Side-chain recognition between a minibinder and an Orenia protein

An aspartate on a helix of the target, a polymorphic outer membrane protein repeat-containing protein from Orenia, draws hydrogen bonds from both helices of a 71-residue minibinder. All structures here are models, and every verdict on binding is a prediction from them, not a measurement.

Target sequence: MKVAVTASNNTDLNVKIDPKFGRAPYFTIIDFDNDKVSFIDNSAKGATGGAGIQAAQTIVDQGVEGLITGNVGPKAFNVLSKANIKVYSAKEETIKEVLSKYKNNDLKEVAAPTNNGHAGM

Starting binder sequence: MSDEEIVEEALNIVERFLGSIQRRMAELRRGGLSPEDRREYLRIIRANLQIIIGVIEQAIEELRENARRNQ

Computed backbone of the complex, before any changes:
């Protein structure tokens, strides 16, 4: 079982999450079955448009079952939902803190985008 | 967004995910993957296909919404 977290830096689990899904500089991938942590760059962070879709493609290609982030726009959320990736919301916490909450089922799952296909995010 | 812009954006996104599918298909054809990796690659291809369908569905809805506005 693998989970992705949007991250402000790629050094360790004590860095804070990044609240912006599409523009976060890094993703941290946690493989719970193998006790493995991987750090990857988010190439979408510098995109002139479509950063959320590009970031979602990167997440889908990691084969994760879940994503922990701050905010996800409606287009990115739809991509993640179609790929059966559960999205969880967290704010102003370290990756270590959000992973502890995730293991304890203490993170709120985002069930739908707040602006379901109409307003810009 | 104009109808032209809606379609062009959708096609650009579709092309991106098709590229990912094609690269993974090439890797599967080369061989050498474990049975577990082969299954994972197919699951990721499926996810990319499901995404492409969703992008097209969203574009169709946006075109329908534009048509209602122009009436």

Checked by computation, leucine in place of Arg16 on the binder's first helix looks like a large gain. Arginine lies against target Gln54 and Gln57, with a backbone hydrogen bond to the latter. Leucine loses that bond but touches both glutamines and Ile53, while binder Ser20 gains a bond to Gln57. A compact nonpolar side chain seems to suit this surface, and the mutant becomes the working design, the basis for further changes and comparisons.

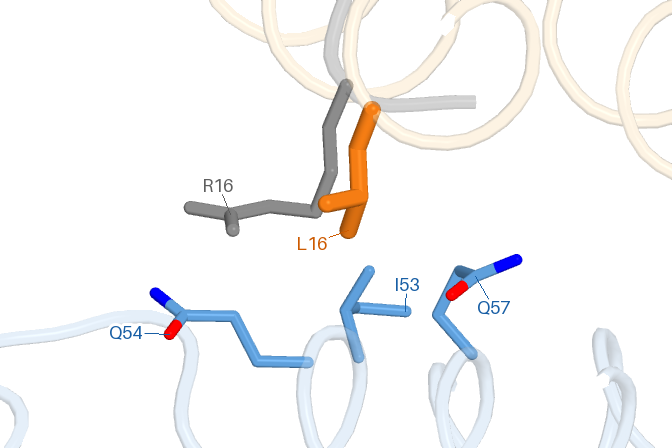
Leucine in place of Arg16 beside target Ile53, Gln54 and Gln57, with the old side chain gray, the new orange and target residues blue. In every panel, a dashed line is a polar contact in that particular model; only those that persist from model to model count as bonds in the text.

Arginine in place of Gln50, on the binder's second helix, is predicted to leave binding much as it is. Either residue only grazes target Lys82 and Asn84, and Gln50 stays.

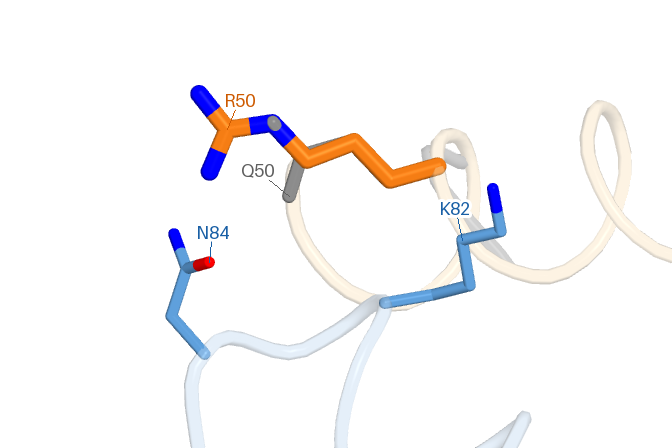
Arginine in place of Gln50, with target Lys82 and Asn84.

Tyrosine in place of binder Ile44 is expected to be very detrimental to binding. Isoleucine, on the second helix, rests against target Asp61 and Gly63. The ring may be too bulky here, but the mutant cannot be placed reliably, so no contacts confirm this.

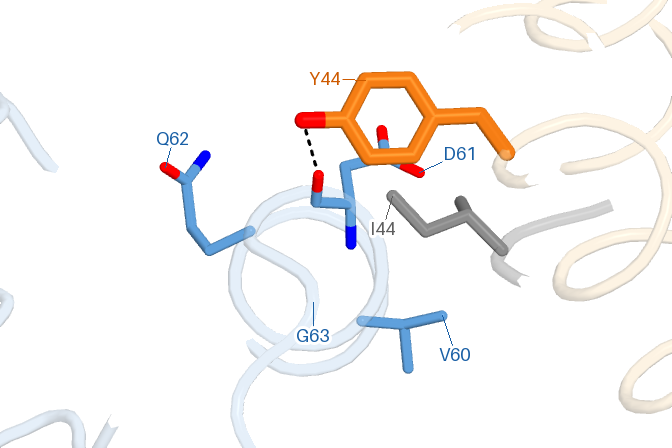
Tyrosine in place of Ile44, with target Val60, Asp61, Gln62 and Gly63.

Aspartate in place of binder Glu40, with arginine in place of Ile44, sharply reduces predicted binding. The shorter acid loses the salt bridge to target Lys2, and arginine touches Gly63 but not Asp61. A new salt bridge from binder Arg24 to Asp61 does not compensate. Either change could be responsible, and neither is kept.

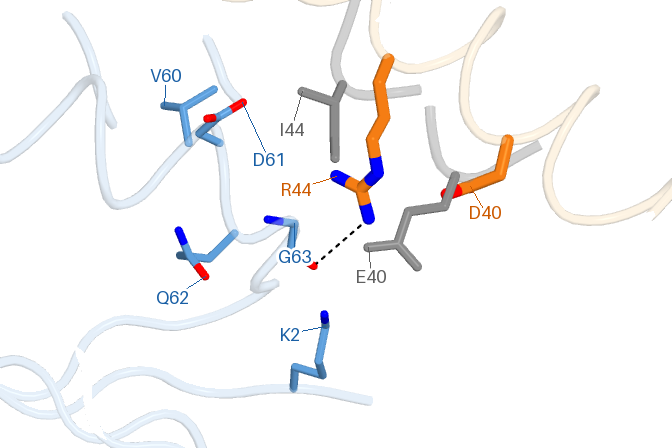
Arginine in place of Ile44 and aspartate in place of Glu40, with target Lys2, Asp61 and Gly63.

The computed effect of tyrosine in place of Phe17, on the binder's first helix, is strongly unfavorable. Both rings lie against target Gln57 and Val79, and tyrosine adds hydrogen bonds to the backbone of Ile53 and Gln57, but binder Leu16 loses Ile53. Stripping water from the hydroxyl and making room for it may cost more than those bonds return.

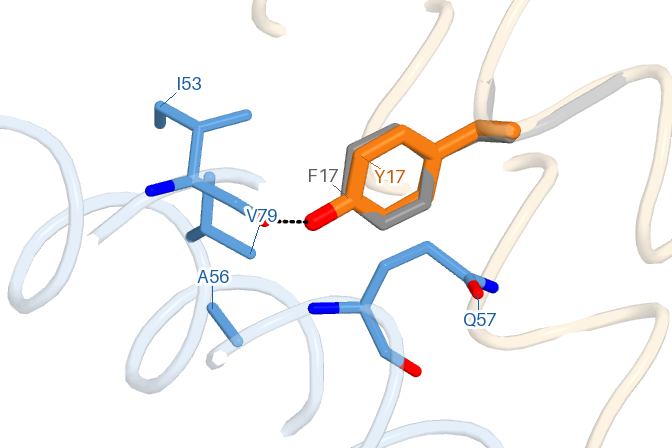
Tyrosine in place of Phe17, with target Ile53, Gln57 and Val79.

In the model, glutamine in place of binder Leu16 looks like a large loss. It forms hydrogen bonds with target Gln57 but gives up Ile53 and Gln54, and binder Ser20 loses its own bond to Gln57. A polar amide appears to be a poor substitute for a hydrocarbon of similar size.

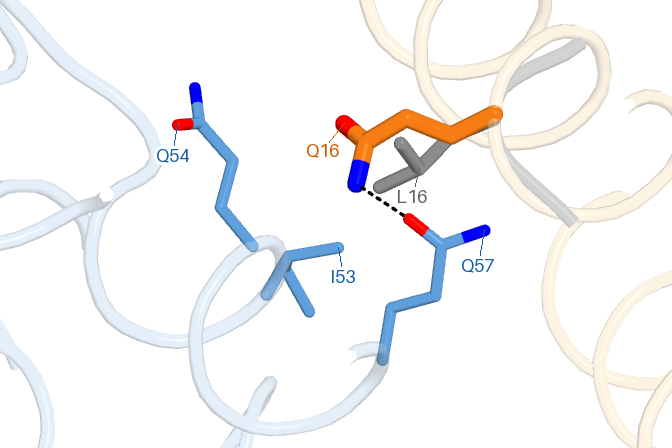
Glutamine in place of Leu16, with target Ile53, Gln54 and Gln57.

Histidine in place of Arg24, on the binder's first helix, is predicted to strengthen binding. Arginine donates a hydrogen bond to the backbone of target Asp61, whereas histidine rests against that residue. The compact ring may be less costly to hold still than a long, flexible chain. His24 joins the working design.

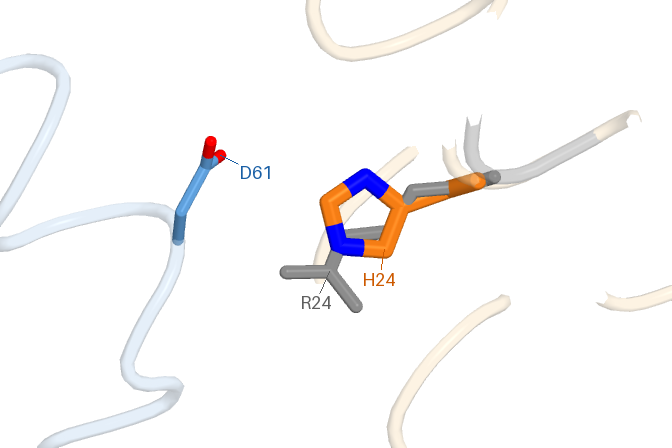
Histidine in place of Arg24, with target Asp61.

Alanine in place of binder Leu16 is expected to harm binding severely. A backbone hydrogen bond to target Gln57 replaces the packing against Ile53, Gln54 and Gln57, and binder Ser20 again loses its bond to Gln57. A methyl group is probably too small to cover this patch.

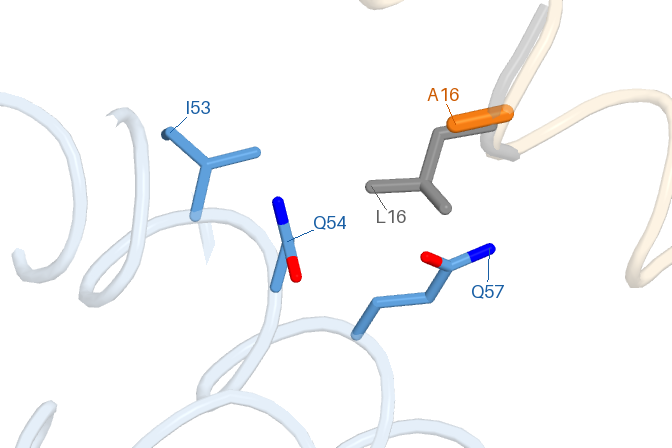
Alanine in place of Leu16, with target Ile53, Gln54 and Gln57.

Isoleucine in place of binder Leu16, with glutamate in place of Ala67, essentially leaves predicted binding as it was. Position 67, on the second helix, has no lasting target contact either way. Isoleucine retains only target Gln57, suggesting that aliphatic bulk matters more than reaching Ile53. Neither change is adopted.

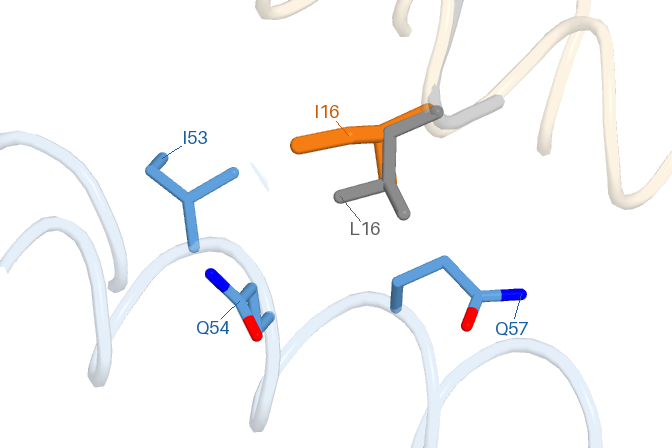
Isoleucine in place of Leu16, with target Ile53, Gln54 and Gln57.

For tryptophan in place of Glu9 and leucine in place of Ile13, both on the binder's first helix, the computed effect is unfavorable. The salt bridge from position 9 to target Lys75 disappears, position 13 loosens its contact with target Ile53, and binder Leu16 slips off Ile53 and Gln54. The cost cannot be divided between the changes.

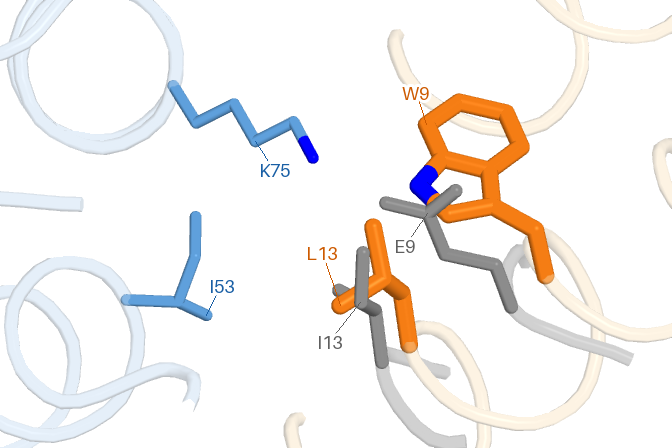
Leucine in place of Ile13 and tryptophan in place of Glu9, with target Ile53 and Lys75.

Modelled together, threonine in place of binder Phe17 and tryptophan in place of Glu40 look like a major setback. Threonine loses target Val79 and scarcely reaches Gln57, while tryptophan trades the Lys2 salt bridge for contact with Gln62 and Gly63. New hydrogen bonds elsewhere apparently cannot offset the combined losses.

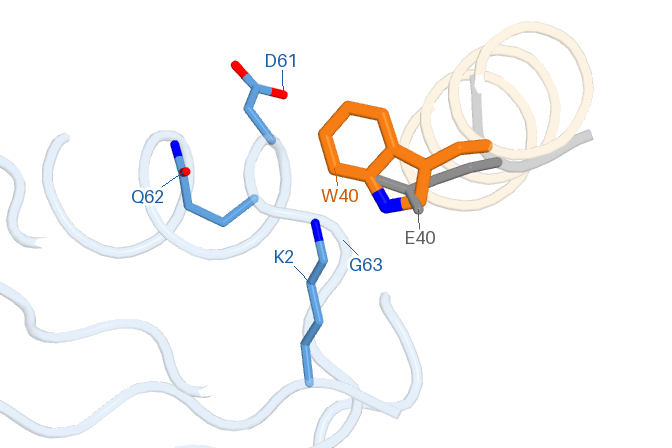
Tryptophan in place of Glu40, with target Lys2, Gln62 and Gly63.

Leucine in place of Glu27, on the binder's first helix, is predicted to leave binding about the same. Neither side chain steadily engages the target, and Glu27 stays.

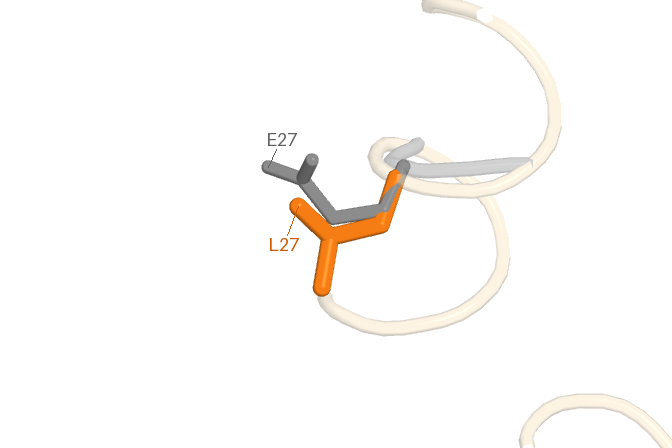
Leucine in place of Glu27, with no target residue near enough to draw.

Arginine in place of binder Gln50, with valine in place of Ile51, is expected to benefit binding. Position 50 still only brushes target Lys82 and Asn84. Valine keeps target Val79 and Ala83 and exchanges Val60 for Lys82. Binder Asn48 gains hydrogen bonds to target Gln57 and Asp61, although some contacts lapse, including a salt bridge from binder Arg23 to Asp61. Since Arg50 alone makes little difference in an earlier background, the smaller valine may be letting the second helix settle differently. Both changes enter the working design.

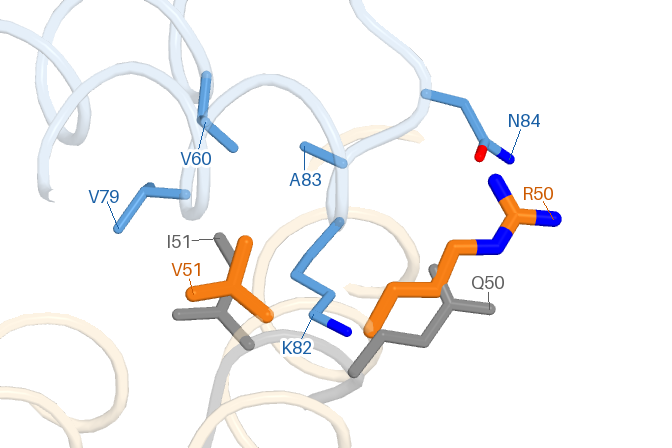
Valine in place of Ile51 and arginine in place of Gln50, with target Val60, Val79, Lys82, Ala83 and Asn84.

Phenylalanine in place of binder Leu16 is predicted to weaken binding. The ring keeps target Gln54 but loses Ile53 and Gln57, so nonpolar character seems insufficient without a suitable shape.

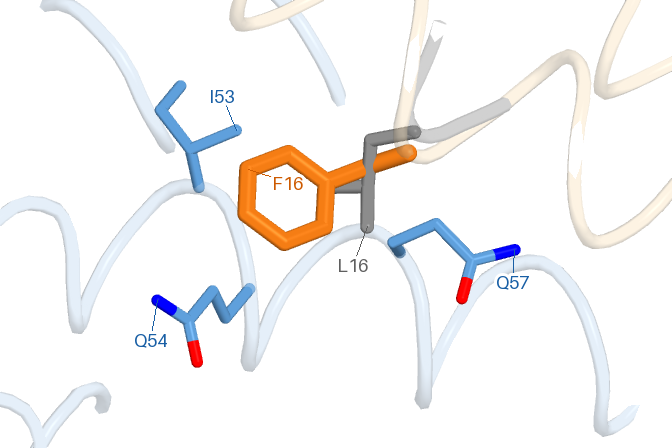
Phenylalanine in place of Leu16, with target Ile53, Gln54 and Gln57.

Phenylalanine in place of Ala47, on the binder's second helix, is expected to be detrimental. Both residues make only glancing contact with target Val60 and Ala83, which leaves the decline unexplained.

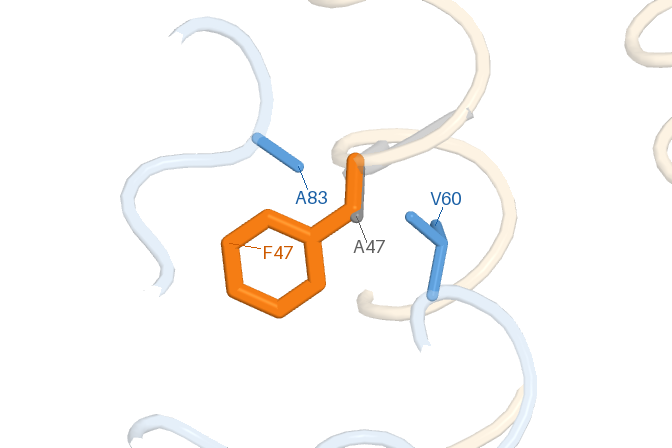
Phenylalanine in place of Ala47, with target Val60 and Ala83.

Isoleucine in place of binder Leu16, with glutamine in place of Arg50, leaves computed binding basically unchanged. Isoleucine again keeps only target Gln57, and glutamine skims Lys82 and Asn84 as arginine does. This agrees with the earlier tolerance at both positions, and the working design stands.

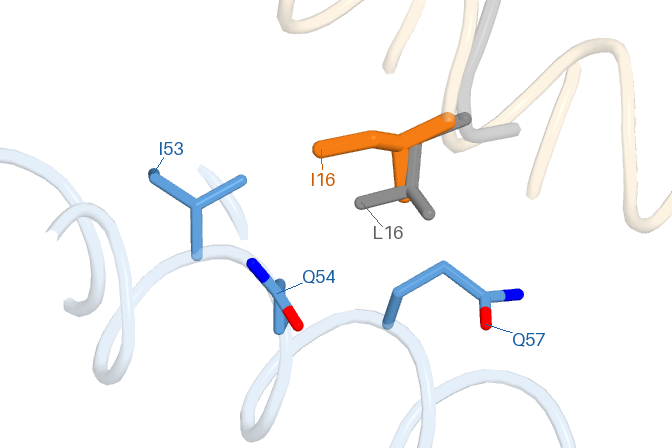
Isoleucine in place of Leu16, beside target Ile53, Gln54 and Gln57.

The predicted effect of tyrosine in place of binder Phe17, with serine in place of Asn48, is unfavorable. Tyrosine keeps target Gln57 and Val79, adding Val60 and a bond to the Gln57 backbone, but binder Leu16 again loses Ile53. Serine forfeits asparagine's bonds to Gln57 and Asp61. Either change may contribute, and neither is kept.

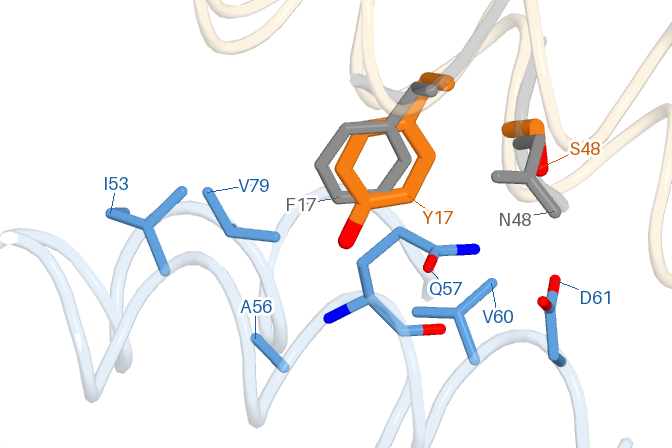
Tyrosine in place of Phe17 and serine in place of Asn48, with target Gln57, Val60, Asp61 and Val79.

The best design overall carries Leu16, His24, Arg50 and Val51. It is predicted to bind far better than the starting binder, through a confidently modelled interface.

Final binder sequence: MSDEEIVEEALNIVELFLGSIQRHMAELRRGGLSPEDRREYLRIIRANLRVIIGVIEQAIEELRENARRNQ

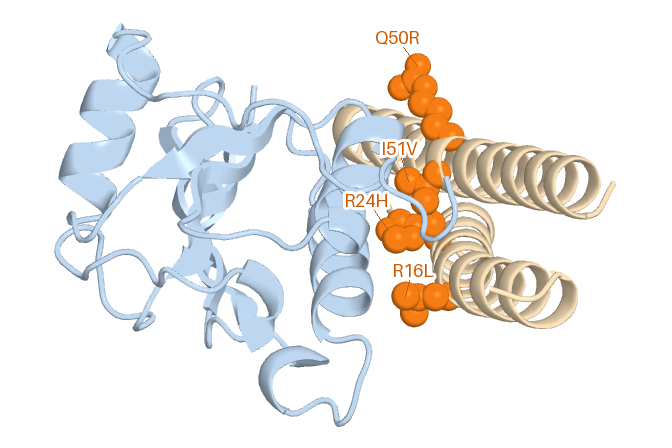
The whole final complex, with the target pale blue, the binder pale orange and side chains that differ from the start as orange spheres.

The predictions favor a binder that covers target Ile53, Gln57, Val79 and Ala83 with well-fitted nonpolar groups: a medium aliphatic residue, leucine or isoleucine, at position 16, phenylalanine at 17, and probably isoleucine at 13 and valine at 51. Around target Asp61 they favor binder His24 and Ile44, with Ser20 and Asn48 forming hydrogen bonds to both Asp61 and Gln57. Binder Glu9 and Glu40 pair with target Lys75 and Lys2 and seem worth retaining, though neither is changed alone.

The predictions tolerate the changes tried at binder positions 27, 50 and 67. They disfavor polar, tiny or aromatic residues at 16, a ring hydroxyl at 17, and large rings at 44 or 47. On this surface, added hydrogen bonds do not appear to repay a poorer nonpolar fit.